Nanobody edits against a Deferribacter DUF493 protein

The target is a DUF493 domain-containing protein from Deferribacter.

Target sequence: MNINIDEVIEFPTLYTFKIIGINTEIFKNKVILLFQNKKNKNLKFNLSKSNKYLSVTVEVEVINKDELFEIYKKIKNIQGVTYFL

Starting nanobody (VHH), numbered sequentially along the chain: EVQLVESGGGLVQAGGSLRLSCAASGSISKYLNVGWYRQAPGKQRVVVASIIVFPITAYSNSVKGRFTISRDNAKNTVYLQMNSLKPEDTAVYYCWLDRHPTREYWGQGTQVTVSS

Folding the sequences together gives this model.
């Protein structure tokens, strides 16, 4: 992937993350805590048909590319995460 | 604005390999996120692999270690290398590009059929 993020995104921007993990309180709480101090956020939770997985859509204002990268690094390390976008 | 054409699908025996290509009609360097989704008969379209902002790759658990996504911005092409194919990988595979903040683009799909 090219790393010329500043040529593609004008910051600050409203950015949407999609995070899928196991349907546990640990996973859910880790996601909530990750974004608890972010401004202008909206979190939406959806269960998979089998109820095994929790899908979280997070819309949040991201102020620069360093914050965007930091958020993705934290998402990758959440206990129970199975996929993210 | 951008058209995506997948190729490389077909019929393959279990244990085999295929390489999918997604050719874009224009430059893909402006797209933060690129990926592959698949849809098996009677099921929802689900994500298989993506390259996300900065060189972060993500794979579904069912394909980790077997599939590799890559992009070649010079050729305006996204690839999915599929190894150790299983019958459960049978699906229509769709290429996906996401241009933040507003617009995603999808290909028409390419059929992959894995026989036992």
């Amino acid at each position: 992937m090219n790393i010329n993020i500043d040529e593609v995104i004008e910051f600050p921007t409203l950015y949407t993350f999609k995070i899928i993990g196991i349907n546990t309180e640990i996973f859910k709480n880790k996601v909530i805590l990750l974004f608890q101090n972010k401004k202008n956020k909206n979190l939406k939770f959806n269960l998979s048909k089998s109820n095994k997985y929790l899908s979280v859509t997070v819309e949040v204002e991201v102020i620069n590319k360093d914050e965007l990268f930091e958020i993705y690094k934290k998402i990758k390390n959440i206990q129970g995460v199975t996929y993210f976008l | 604005e951008v058209q995506l054409v997948e190729s490389g699908g077909g019929l393959v025996q279990a244990g085999g390999s295929l390489r999918l290509s997604c050719a874009a009609s224009g430059s893909i360097s402006k797209y933060l996120n690129v990926g592959w989704y698949r849809q098996a008969p009677g099921k929802q379209r689900v994500v298989v692999a993506s390259i996300i902002v900065f060189p972060i790759t993500a794979y579904s658990n069912s394909v980790k270690g077997r599939f590799t996504i890559s992009r070649d911005n010079a050729k305006n092409t996204v690839y999915l290398q599929m190894n150790s194919l299983k019958p459960e990988d049978t699906a229509v595979y769709y290429c996906w590009l996401d241009r933040h903040p507003t617009r995603e683009y999808w290909g028409q799909g390419t059929q992959v059929t894995v026989s036992s």

All structures and binding effects are predicted by computation, with no experimental measurement.

The first design makes V53→L + F54→G in the binder's CDR2. V53 rests against target I5, L68 and Y72, while F54 only grazes target M1 and F69. The design scores above the start and becomes the running best. L53 contacts target L68, F69 and Y72, and binder P55 now meets F69. The longer leucine may fit this hydrophobic helix face better, though its effect cannot be separated from removal of the phenylalanine ring.

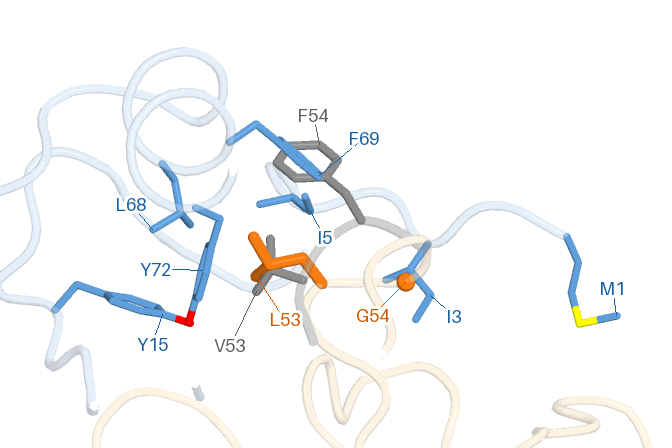
V53→L + F54→G near target I5, L68, F69 and Y72, with old side chains gray, new ones orange and target residues blue. Each close-up shows one of several predicted models, with close polar atoms joined by dashes; the discussion ignores those that don't recur across predictions.

In L32→G + P55→N, the replaced CDR1 leucine touches target I3, I5, V8 and I9, and the proline touches target F69. Computed binding goes down sharply. The binder can no longer be placed reliably on the target. Stripping the hydrophobic side chain from position 32 is a plausible cause, but the asparagine may contribute.

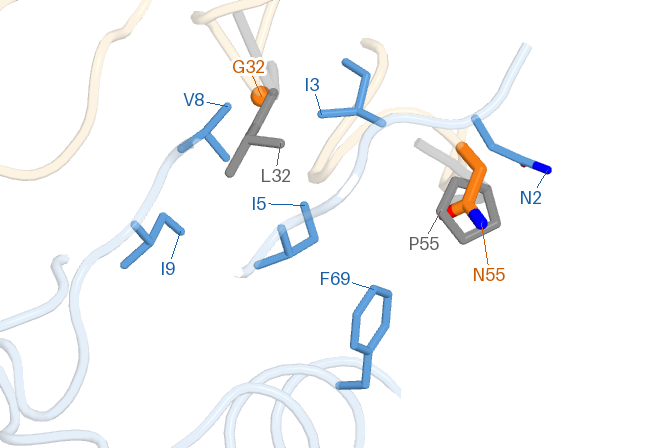
L32→G + P55→N with target I3, I5, V8, I9 and F69.

K30→L + G54→N changes two binder residues with only marginal contacts, K30 with target V8 and G54 with target I3. This design ranks far lower than the running best. It yields no dependable binding arrangement, which such faint contacts do not explain. Glycine may permit a loop shape that other residues disfavor, although neither edit is tested alone.

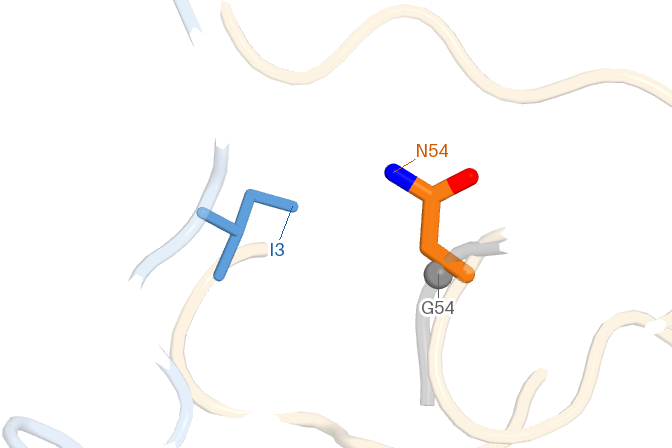
G54→N beside target I3.

L53→W replaces the leucine lying against target L68, F69 and Y72. The edit is predicted to weaken binding greatly. No well-defined complex emerges, suggesting that the rigid indole is too bulky to take the leucine's place without disturbing the surrounding interface.

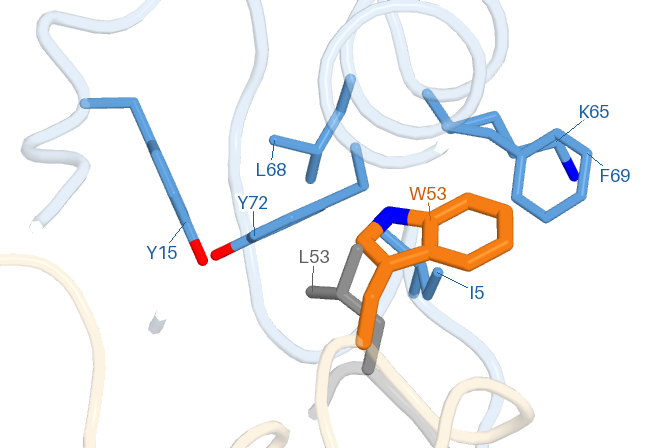
L53→W with target I5, Y15, L68, F69 and Y72.

I52→V shortens a CDR2 side chain that contacts target Y72, F84 and L85. The design scores below the running best. Valine keeps Y72 and L85 but no longer reaches F84, so the extra carbon of isoleucine probably fills useful space beside that ring.

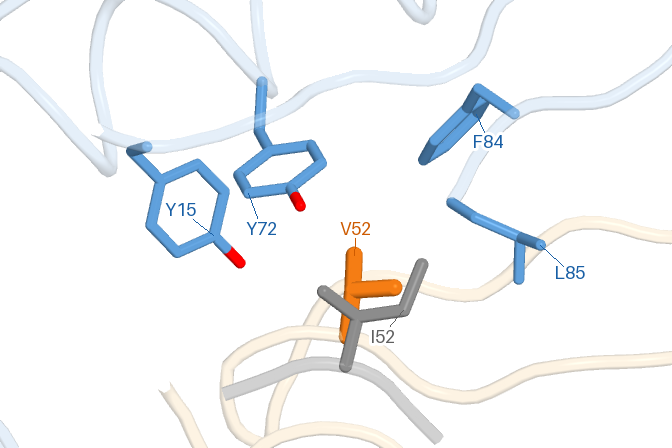
I52→V among target Y72, F84 and L85.

S29→V + L53→F alters a CDR1 serine that brushes target I3, together with the leucine on target L68, F69 and Y72. It ranks much worse than the running best. The binder's placement is uncertain. A poor fit for an aromatic ring at position 53 would agree with the tryptophan result, although the valine could share responsibility.

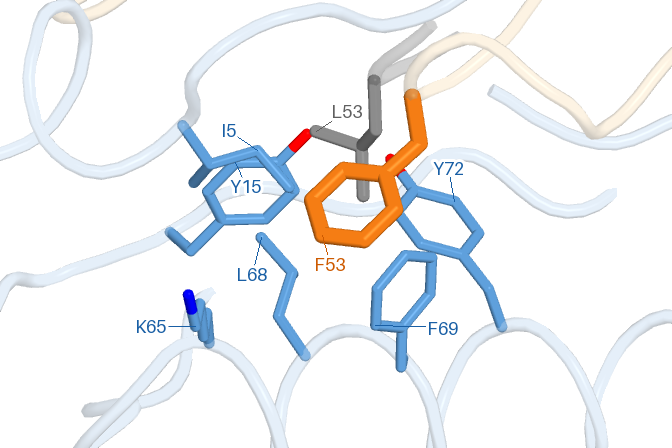
L53→F with target I5, Y15, L68, F69 and Y72.

The next design is S29→L + I56→T. S29 lightly touches target I3, and I56 in CDR2 lies against target F69, Y72 and F84. Computed binding goes down steeply. There is no trustworthy complex to inspect, but a smaller, polar threonine would be expected to suit this aromatic cluster poorly. The part played by L29 is unresolved.

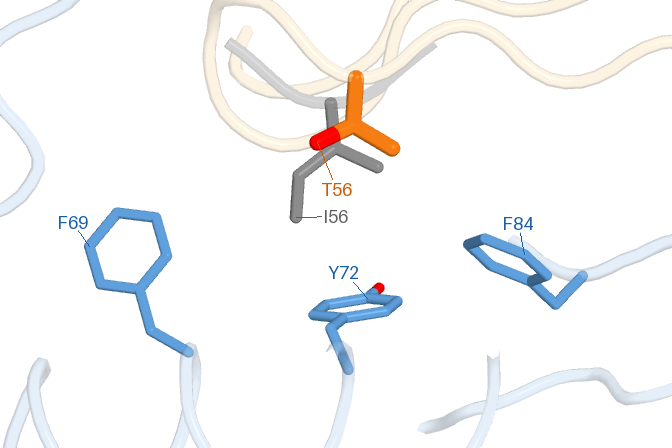
I56→T facing target F69, Y72 and F84.

H100→T changes a CDR3 histidine that contacts target I9, T13 and Y15 and hydrogen-bonds to T13. This edit is predicted to weaken binding. Threonine retains only the Y15 contact, and a hydrogen bond from binder N33 to target Y15 also disappears. The imidazole likely offers a combination of reach, flat surface and hydrogen bonding that threonine cannot match.

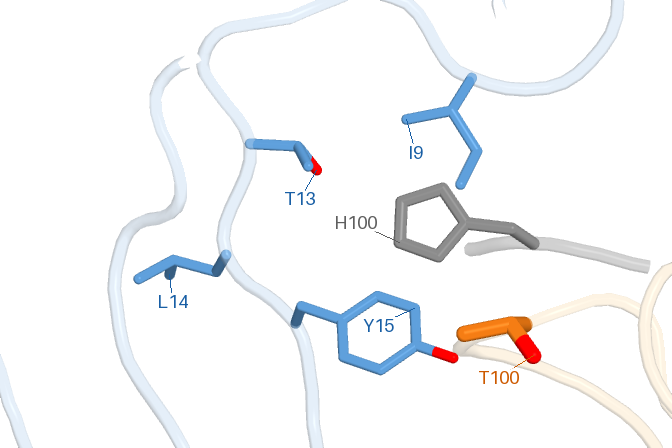
H100→T near target I9, T13, L14 and Y15.

L53→G removes the side chain that meets target L68, F69 and Y72. The design scores far below the running best, and the binder has no reliable position on the target. Glycine presumably leaves the hydrophobic patch uncovered and loosens the loop. Taken with tryptophan, this points to a preference for intermediate size.

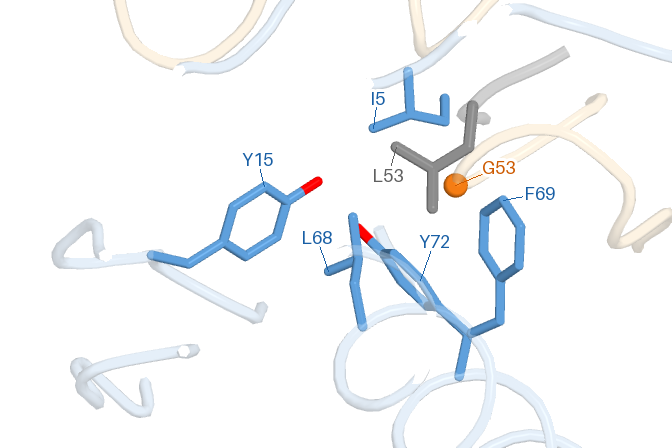
L53→G with target I5, Y15, L68, F69 and Y72.

L32→V trims the CDR1 residue that sits against target I3, I5, V8 and I9. Computed binding goes up, and the edit is carried forward. V32 keeps I3, V8 and I9, while binder L53 picks up target I5. The shorter side chain may let the two loops share this surface more comfortably while keeping it covered.

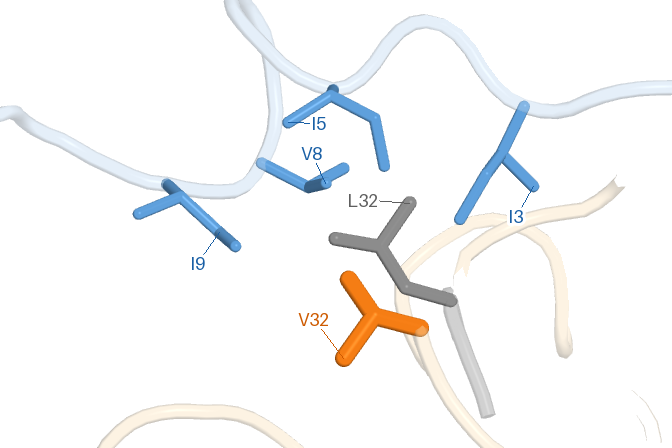
L32→V against target I3, I5, V8 and I9.

In S29→T + P101→R, the serine skims target I3 and V8, and the CDR3 proline has no consistent target contact. The design ranks higher and becomes the running best. T29 remains peripheral, whereas R101 lies against target L14 and forms a salt bridge with target E59. That charge pairing is a likely contributor, though the edits are not tested separately.

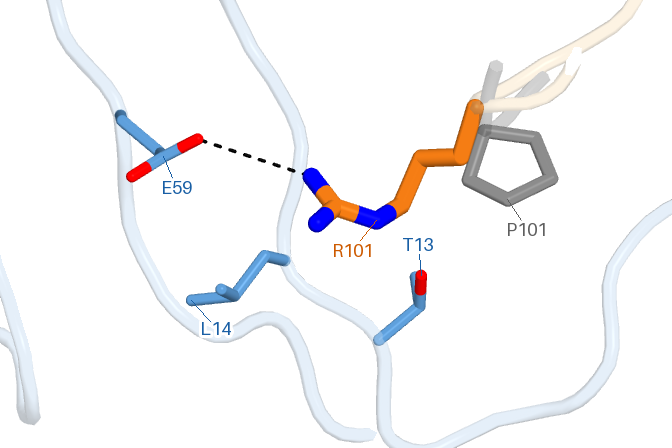
P101→R with target T13, L14 and E59.

N33→D + P55→I replaces a CDR1 asparagine in slight contact with target Y15 and the proline on target F69. It ranks far worse than the running best. I55 still meets F69, but D33 has no persistent target partner. Hydrogen bonds appear from binder T57 to target K76 and from binder H100 to target Y15. Meanwhile, binder V32, I52 and W96 lose target I9, Y72 and L85, respectively. The pair seems to shift the interface, trading hydrophobic packing for polar bonds that do not compensate.

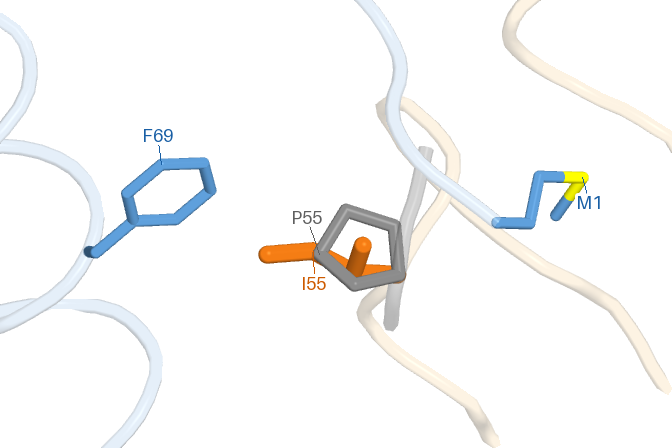
P55→I near target M1 and F69.

P55→E changes that same proline, which rests on target F69, by itself. The edit is predicted to strengthen binding and joins the running best. E55 keeps the F69 contact, and binder T29 settles against target I3. No new salt bridge appears, so the benefit may come from a small loop adjustment rather than from the charge.

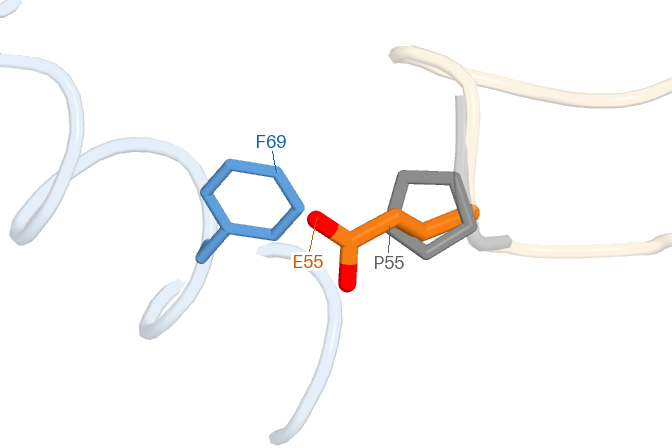
P55→E beside target F69.

R103→A removes a CDR3 arginine that has no regular contact with the target. Computed binding is essentially unchanged, and the edit is not kept. Alanine is equally uninvolved, consistent with a position outside the interface.

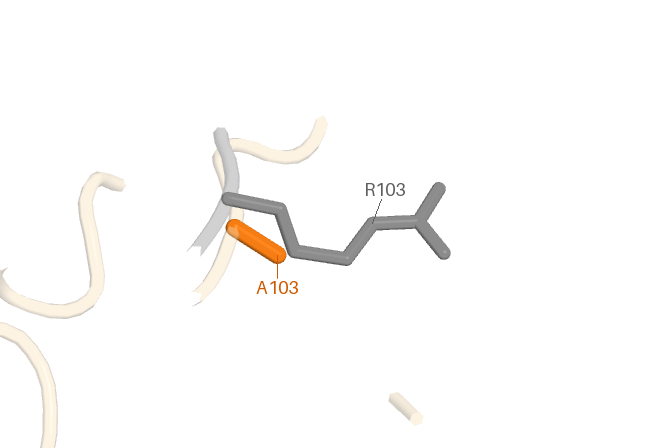
R103→A, with no target residue close enough to be drawn.

L53→V + G54→W edits the leucine now touching target I5, L68, F69 and Y72, and the glycine that grazes target I3. The design scores well below the running best. V53 gives up I5, and W54 covers target I5, V8 and I9. Binder V32 loses V8 and I9, and binder N73 loses its hydrogen bond to the backbone of target M1. The tryptophan appears to compete with CDR1 for the same surface, and the shorter residue at 53 may add to the cost.

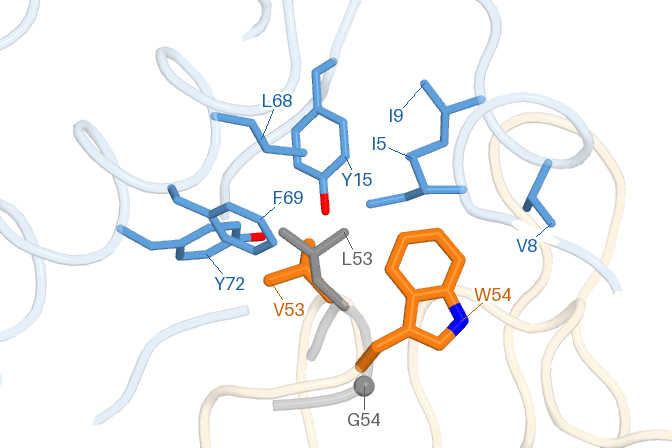
L53→V + G54→W with target I5, V8, I9, L68, F69 and Y72.

A58→S + R103→A changes a CDR2 alanine lying against target Y83 and F84, along with the arginine outside the interface. The design ranks about level with the running best, which is retained. S58 preserves those contacts and hydrogen-bonds to the backbone of target F84, while A103 stays disengaged. The new bond may only repay the cost of taking a hydroxyl out of water.

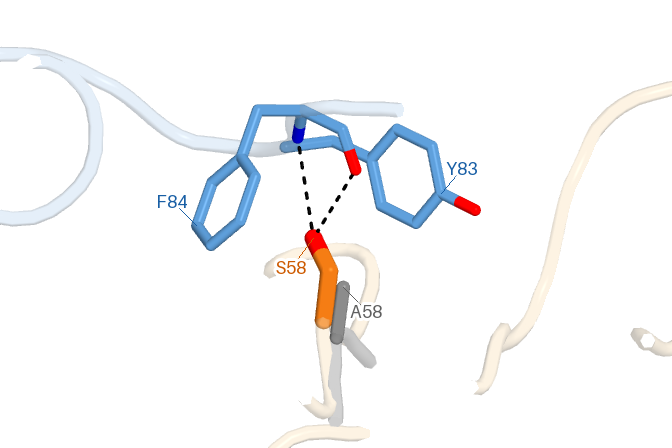
A58→S next to target Y83 and F84.

In L53→W + W96→I, the leucine contacts target I5, L68, F69 and Y72, and the CDR3 tryptophan contacts target L85. The pair is predicted to weaken binding substantially. W53 keeps the leucine's partners, adds target I3, V8, I9 and Y15, and hydrogen-bonds to Y15. However, I96 loses L85, binder T29 loses I3, and binder V32 loses V8 and I9. The indole seems to win its contacts by displacing CDR1, and the lost CDR3 packing may also matter.

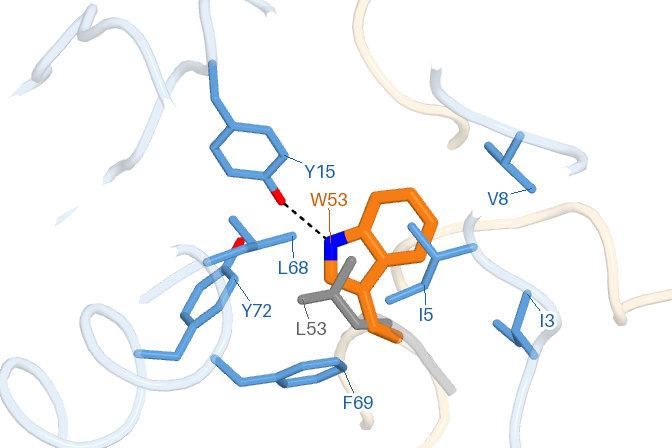
L53→W among target I3, I5, V8, Y15, L68, F69 and Y72.

K30→I + I56→M replaces the lysine that brushes target V8 and the isoleucine on target F69, Y72 and F84. The design ranks lower than the running best. I30 remains marginal, M56 loses F84, and binder H100 gains a hydrogen bond to the backbone of target L14. Flexible methionine may fill the aromatic cluster less well than branched isoleucine, though an effect of I30 is not excluded.

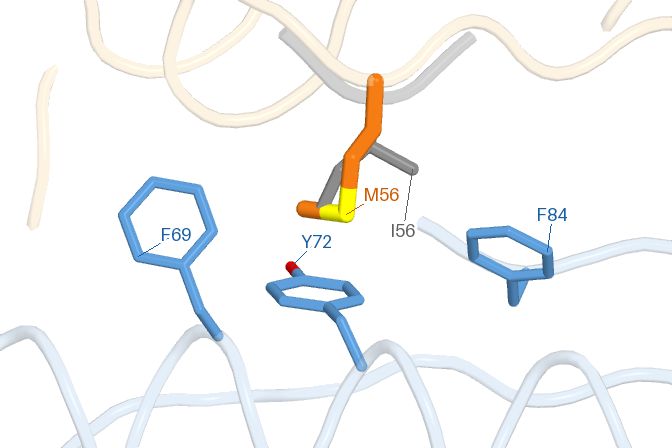
I56→M facing target F69, Y72 and F84.

The best design overall carries S29→T + L32→V + V53→L + F54→G + P55→E + P101→R. It ranks far higher than the start, and its interface is predicted with confidence.

Final sequence: EVQLVESGGGLVQAGGSLRLSCAASGSITKYVNVGWYRQAPGKQRVVVASIILGEITAYSNSVKGRFTISRDNAKNTVYLQMNSLKPEDTAVYYCWLDRHRTREYWGQGTQVTVSS

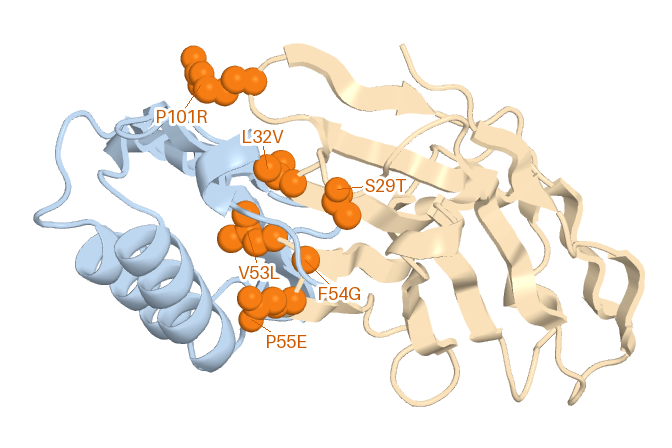
The whole final complex, with the target pale blue, the binder pale orange and side chains that differ from the start as orange spheres.

The predictions favor a binder whose CDR2 sets branched aliphatic side chains against the target's hydrophobic and aromatic surface. Binder I52 covers target Y72, F84 and L85, binder L53 covers target I5, L68, F69 and Y72, and binder I56 covers target F69, Y72 and F84. Glycine at 54 accompanies this arrangement, and glutamate is preferred to proline at 55. In CDR1, a compact valine at 32 suits target V8 and I9, with binder T29 against target I3.

In CDR3, the favored design has histidine at 100 to hydrogen-bond with target T13, arginine at 101 to pair with target E59, and tryptophan at 96 against target L85. A small residue at binder position 58, alanine or serine, fits beside target Y83 and F84. Binder V47 and S50 also meet target Y83, and binder N61 and N73 reach target T82 and M1, respectively, but alternatives there are untested.

The predictions disfavor tryptophan or glycine at binder position 53, valine at 52 and threonine at 100. On the weaker evidence of paired edits, they also disfavor glycine at 32, aspartate at 33, phenylalanine at 53, and replacing G54 or I56. Extra contacts and hydrogen bonds do not improve computed binding here when they come at the expense of the existing hydrophobic packing.